User: The target is a bacterial C_GCAxxG_C_C family protein: MESKIREAVDKKISGKYNCAQAVACSYADVVQSDEDALYNAAAAFGAGMGCMEGTCGAIVGAGIVLGLKYKDKARAMKALKQVLLAFKQRNGCTICKQLKGLETKKVVRECNDCVADAAEFLENVLTAE

The starting design is a 72-residue minibinder: QNAIREALRTREGALRFQRRLRRILFRRLRRRIRRRNPGLSPEELDVQAQVEIHILEDAYDWPTVYRIAQAL

Modelled complex:
């Protein structure tokens, strides 16, 4: 599988994709899905589900990819847990407001790096077959 | 505007544009939030402005966010 990490980050930087869309849309060919379908499926999950209280959208985007790849909920859930736990191990948190340091005044991880991390951990799961 | 499109042609240009835009948004949103909520502390104003910036950046493309910033 060709790495899509840089592509996902570039999508986020372009401003045309939120963090969930950036991750999900980068794997359209891998899951044999229309990019527009991924774009719309991921759309609502930007900005920590629109309020920064939710899970990082990049992790949600990875979950959309895993669901479409495996088409088996038990398998997809197990795989996304691995992504989420690796993300948490690296960054210490998974919630948007915590990653952005909303209350602590110290950014833990910028959005572009969260996209890169989620894409990396997604690819690790996809290639561990 | 053509200047915005030119800045967004490269990764570095886009990152510089985004940083400048965030500073403008922070200043203007903070002022607007304060006018609407005069009892908020400086910390509360900062938090609310950061949340609104983050939402705008994920909801709209950069030219649209810029136009919203100009209307503030």
């Amino acid at each position: 599988m060709e790495s899509k990490i840089r592509e996902a980050v570039d999508k986020k930087i372009s401003g045309k994709y939120n963090c969930a869309q950036a991750v999900a849309c980068s794997y359209a060919d891998v899951v044999q899905s229309d990019e527009d379908a991924l774009y719309n499926a991921a759309a609502a999950f930007g900005a920590g589900m629109g309020c920064m209280e939710g899970t990082c959208g990049a992790i949600v985007g990875a979950g959309i990819v895993l669901g479409l790849k495996y088409k088996d909920k038990a398998r997809a859930m197990k795989a996304l847990k691995q992504v989420l736990l690796a993300f948490k191990q690296r960054n210490g948190c998974t919630i948007c407001k915590q990653l952005k340091g909303l209350e602590t005044k110290k950014v833990v991880r910028e959005c572009n790096d969260c996209v890169a991390d989620a894409a990396e951990f997604l690819e690790n799961v996809l290639t561990a077959e | 505007q053509n200047a915005i499109r030119e800045a967004l042609r490269t990764r570095e240009g886009a990152l510089r544009f985004q940083r400048r835009l965030r500073r403008i948004l922070f200043r203007r949103l903070r002022r607007r939030i304060r006018r609407r909520n005069p009892g908020l502390s400086p910390e509360e104003l900062d938090v609310q402005a950061q949340v609104e910036i983050h939402i705008l950046e994920d909801a709209y493309d950069w030219p649209t966010v810029y136009r919203i910033a100009q209307a503030l």

Where do they meet?

Model: The structures, and every verdict on whether binding rises, falls or holds, are computed rather than measured. From binder helix 2, R11 pairs with target D10, while L15 and Q18 meet target I13. Along helix 3, binder V47, Q50, V51 and H54 cover the patch around target M52 and L102, and binder D58 pairs with target K12. Binder W62, in helix 4, rests against target G15.

User: For the first trial, characterise the binding outcome of D58→E.

Model: Greatly improved binding is predicted. Glutamate keeps the salt bridge to target K12, the packing against N18, G46 and A47, and the hydrogen bond to A47's backbone. It also reaches target C19 and hydrogen-bonds to its backbone, although binder H54 loses touch with target K100. The extra methylene probably seats the carboxylate better. This becomes the incumbent, the design that subsequent substitutions build on and are compared with.

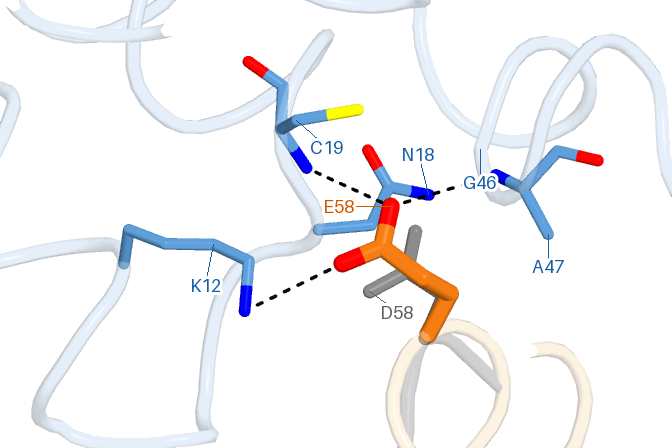
D58→E, with the old side chain gray, the new one orange, and target K12, N18, C19, G46 and A47 blue. Here and below, any dashes link polar atoms that lie close in one sampled model; the description keeps to bonds found in a majority of the models.

User: Is the V47→F variant going to bind the target worse?

Model: Yes, worse, by prediction. The ring keeps valine's contact with target L102 and adds K105, so lost contacts are not the explanation. Phenylalanine may be too bulky for this spot on helix 3. V47 stays.

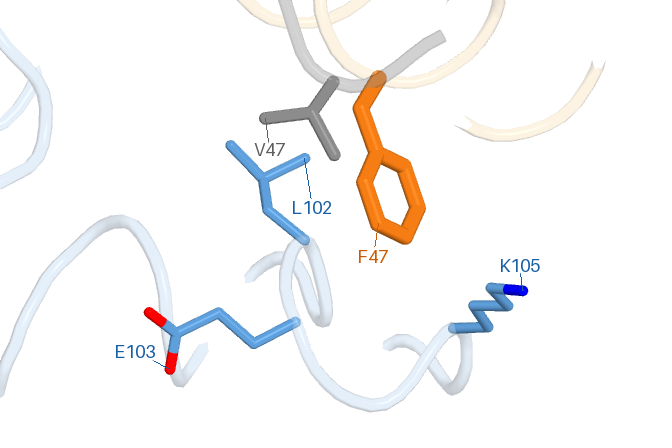
V47→F beside target L102, E103 and K105.

User: Does Y60→R make this a better or a worse binder?

Model: Neither; predicted binding stays comparable. Either side chain in this binder loop only grazes target G15, and the incumbent stands.

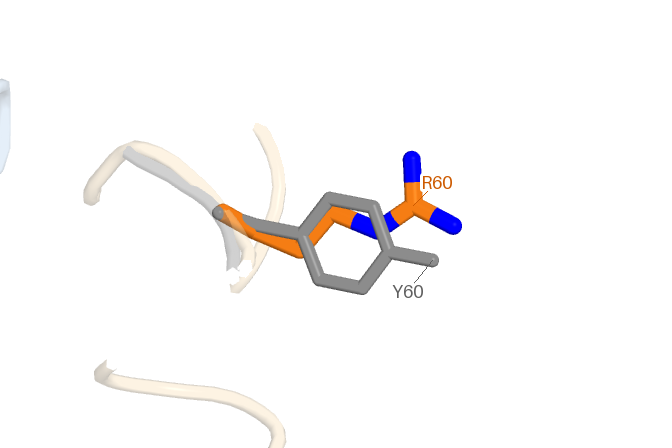
Y60→R, with no target residue near enough to draw.

User: Characterise the effect of E43→Q.

Model: Unchanged binding is expected. Both side chains lie against target K105 from helix 3, suggesting that the negative charge adds little. E43 remains.

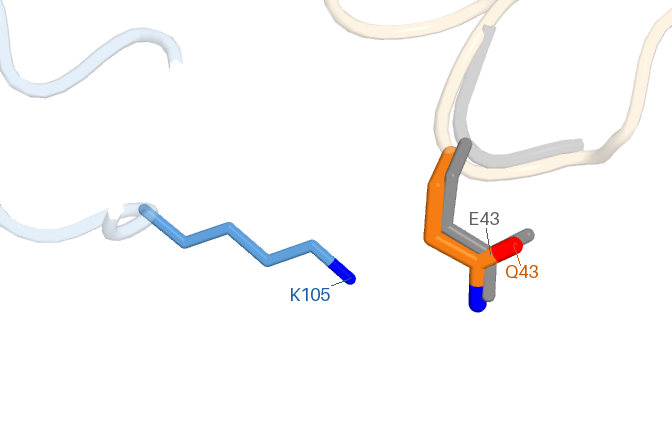
E43→Q beside target K105.

User: Will Q50→R bind worse?

Model: No, about equally in the model. In the incumbent, glutamine only brushes target M52 and L102. Arginine settles against L102 and hydrogen-bonds to its backbone, but this brings no clear benefit and is not kept.

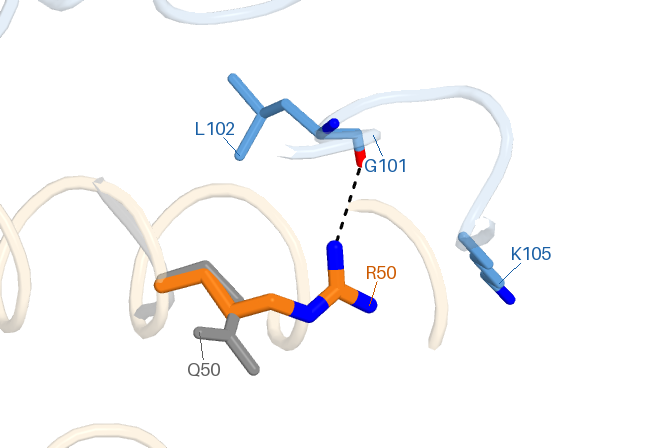
Q50→R beside target G101, L102 and K105.

User: Is the binder better or worse with V51→A?

Model: Neither; computed binding is similar. Alanine keeps target L102 but gives up M52, while binder H54 regains target K100. These shifts may offset each other. V51 is retained.

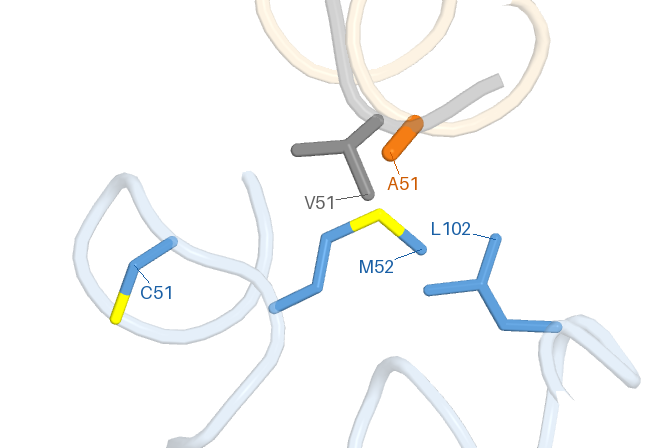
V51→A beside target C51, M52 and L102.

User: What is the binding outcome of L15→Y?

Model: Impaired binding is predicted. Tyrosine preserves leucine's packing against target I13 and adds a hydrogen bond to N112, so the contacts do not explain the decline. L15 stays.

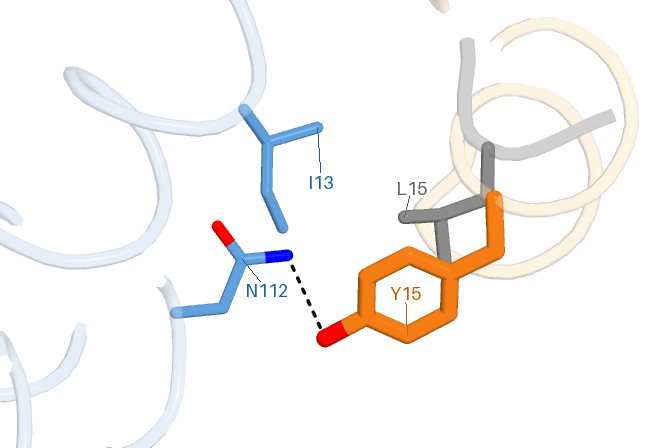
L15→Y beside target I13 and N112.

User: Is R11→H/E58→H going to bind worse?

Model: Yes, it is expected to. Binder H11 still touches target I13 but loses the D10 salt bridge, along with arginine's closeness to the like-charged target R6. Binder H58 occupies glutamate's site without the K12 salt bridge or the backbone hydrogen bonds, and binder L15 leaves I13. Mostly neutral histidine plausibly replaces charged partners poorly, though this trial cannot divide the blame. Neither substitution is kept.

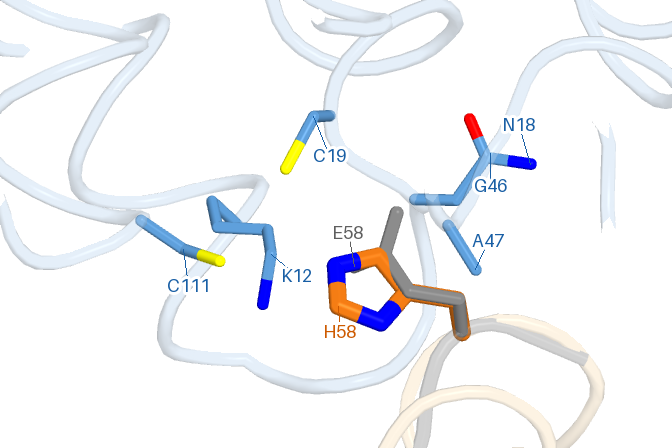
E58→H among target K12, N18, C19, G46, A47 and C111.

User: Does Q50→R/H54→Y give a better or a worse binder?

Model: A better binder, by prediction. Where binder H54 met target A47 and M52, tyrosine lies against M52, K100 and C111 and hydrogen-bonds to E110. Binder R50 replaces glutamine's glancing contacts with packing against target L102 and a hydrogen bond to K100's backbone. Since Q50→R alone changed little, the longer, hydroxyl-tipped ring probably makes the difference, perhaps with arginine's help. Both enter the incumbent.

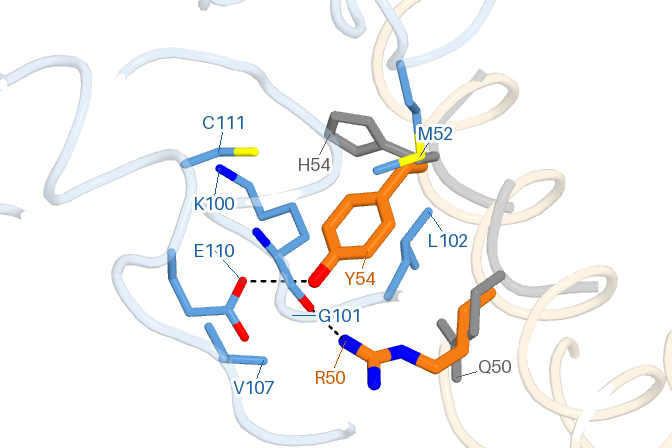
Q50→R/H54→Y with target M52, K100, L102, E110 and C111.

User: Characterise the outcome of V47→I.

Model: Modelled binding is unchanged. Isoleucine meets target L102 as valine does, so a modest enlargement seems tolerated where phenylalanine is not. The incumbent keeps V47.

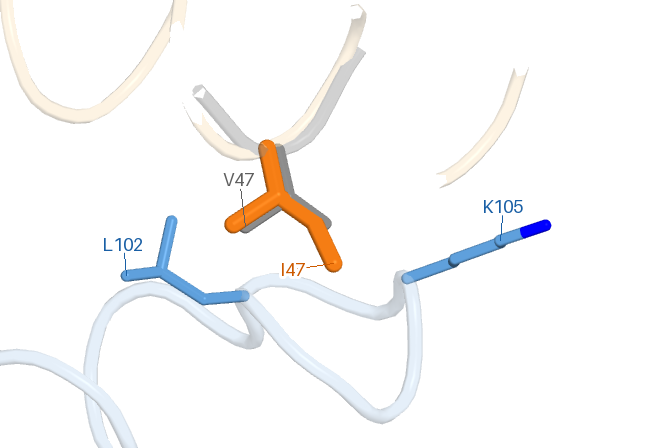
V47→I beside target L102 and K105.

User: Will the E58→D/W62→E variant bind worse?

Model: Yes, far worse in the prediction. Aspartate keeps the salt bridge to target K12 but no longer reaches C19. Binder E62 still touches target G15 but lacks tryptophan's hydrogen bond to the I13 backbone. Binder V47 also loses target L102, and binder Y54 its bond to target E110. The first trial makes the shorter acid a likely contributor, but W62→E is not isolated. Both are dropped.

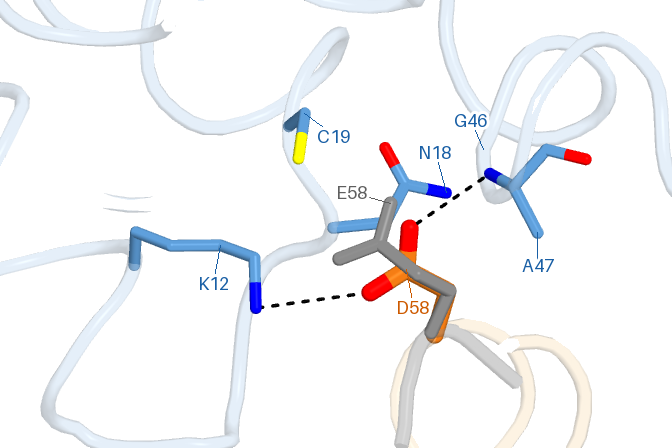
E58→D among target K12, N18, C19, G46 and A47.

User: Does E58→L turn this into a better or a worse binder?

Model: A much worse binder is predicted. Leucine still contacts target K12, N18, C19 and A47, but its side chain can form neither the salt bridge nor the backbone hydrogen bonds. Filling this polar site is apparently not enough. E58 stays.

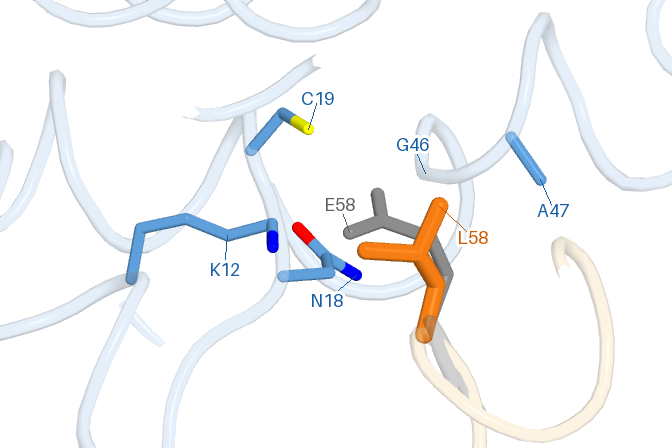
E58→L among target K12, N18, C19, G46 and A47.

User: Describe the binding outcome of A14→K.

Model: Unchanged binding is computed. Alanine, in helix 2, skims target I13, whereas lysine lies along I13 and S14. The added contact brings no evident advantage, so A14 remains.

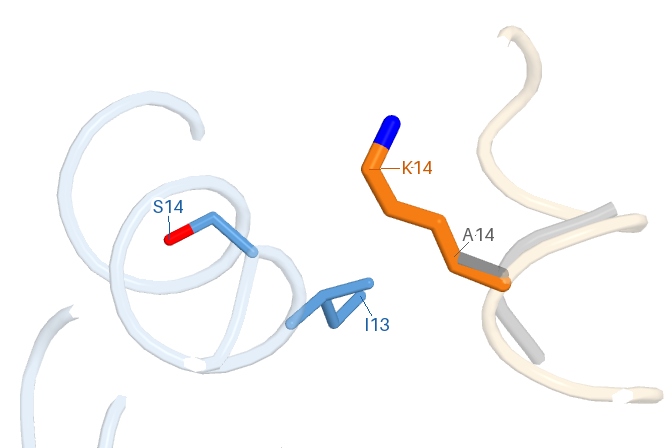
A14→K beside target I13 and S14.

User: Is N2→R going to weaken binding?

Model: No, it is expected to bind about equally. Neither residue makes lasting contact with the target from helix 1, and the incumbent stands.

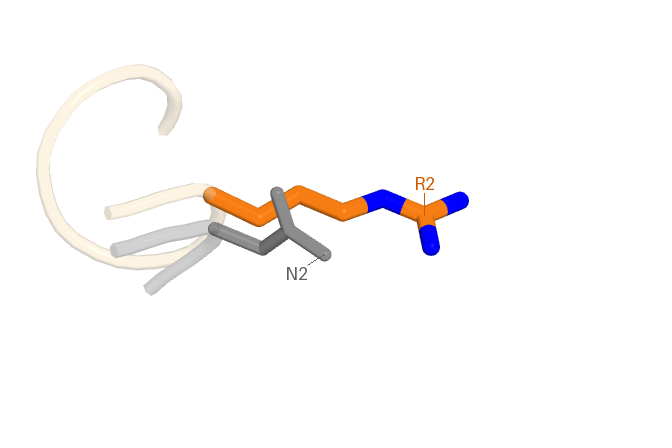
N2→R, with no target residue close enough to show.

User: Is R36→A a better or a worse binder?

Model: Neither; it stays comparable in the model. This helix 2 position has no stable target contact before or after. R36 is retained.

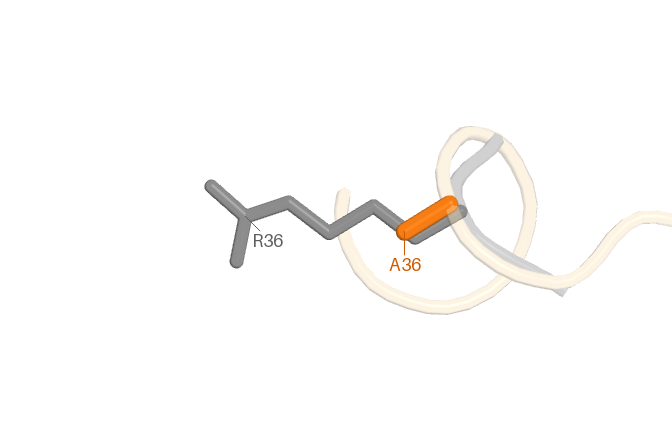
R36→A, with no target residue within drawing range.

User: Characterise the binding outcome of W62→Y.

Model: Improved binding is predicted. Tyrosine gives up the hydrogen bond to target I13's backbone but rests against S14 as well as G15. Binder A14 now packs against I13, while binder Q18 loses its I13 hydrogen bond and binder V47 leaves target L102. The smaller ring may fit this surface more snugly, though the mixed contact changes leave that uncertain. Y62 joins the incumbent.

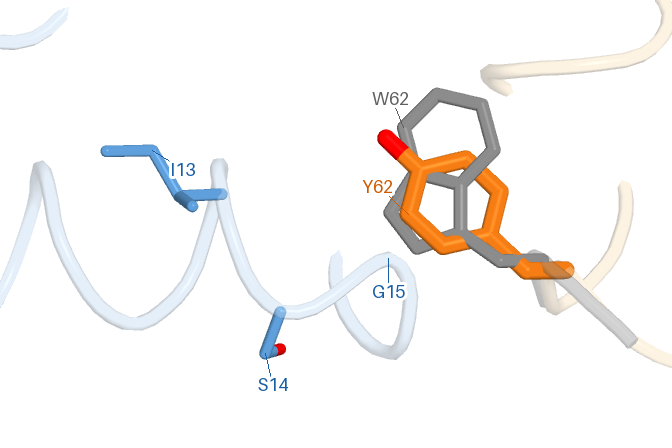
W62→Y beside target I13, S14 and G15.

User: Will I24→V bind the target worse?

Model: Yes, computed binding is worse. Neither residue steadily touches the target, so the interface contacts offer no explanation. Removing a methyl group from helix 2 might loosen the binder's own packing. I24 stays.

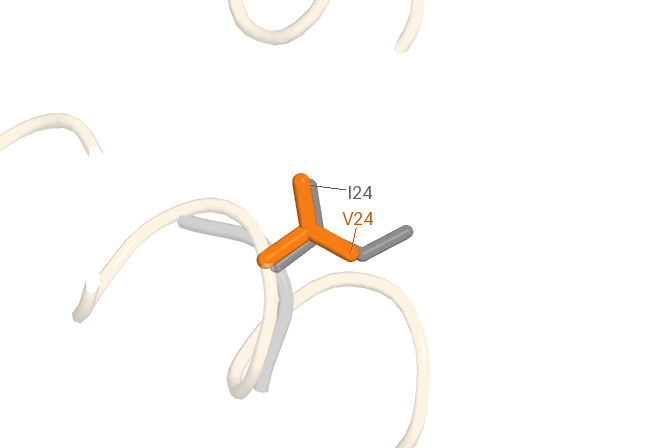
I24→V, with no target residue near enough to appear.

User: Does R50→H make the binder better or worse?

Model: Worse, by prediction. Histidine keeps target L102 but loses the hydrogen bond to K100's backbone. Binder Y54 also loses its bond to target E110, although binder V47 regains L102. Arginine's reach may matter once Y54 is present, even though it offered nothing over glutamine alongside H54. R50 remains.

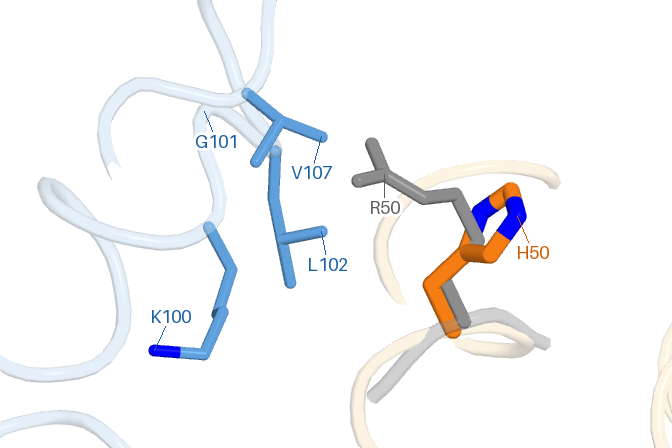
R50→H beside target K100, G101, L102 and V107.

User: Which design is best overall?

Model: The incumbent carrying Q50→R/H54→Y/D58→E/W62→Y is predicted to bind far better than the start, and its interface is modelled with confidence. Its sequence is: QNAIREALRTREGALRFQRRLRRILFRRLRRRIRRRNPGLSPEELDVQARVEIYILEEAYDYPTVYRIAQAL

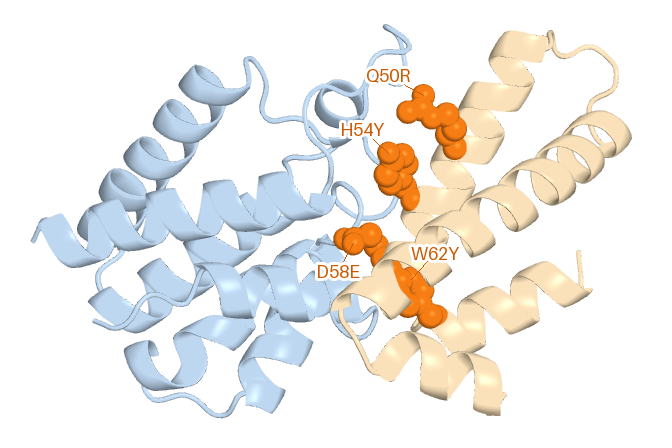
The final complex, with the target pale blue, the binder pale orange, and side chains that differ from the start as orange spheres.

User: What does this target want from a binder?

Model: Above all, the predictions favor glutamate at binder position 58, an acid long enough to pair with target K12 while hydrogen-bonding to the C19 and A47 backbone. They favor binder Y54 and R50 together, with the ring against target M52, K100 and C111, its hydroxyl at E110, and arginine reaching K100's backbone. At binder position 62, they prefer tyrosine to tryptophan against target S14 and G15.

Around these, the favored design keeps binder R11 paired with target D10, binder L15 on target I13, and modest aliphatic side chains at 47 and 51 near target L102. Binder positions 2, 14, 36, 43 and 60 tolerate the substitutions tried. The predictions argue against a shorter or uncharged residue at 58, histidine at 50, tyrosine at 15, phenylalanine at 47, and trimming I24, even though it makes no steady contact with the target.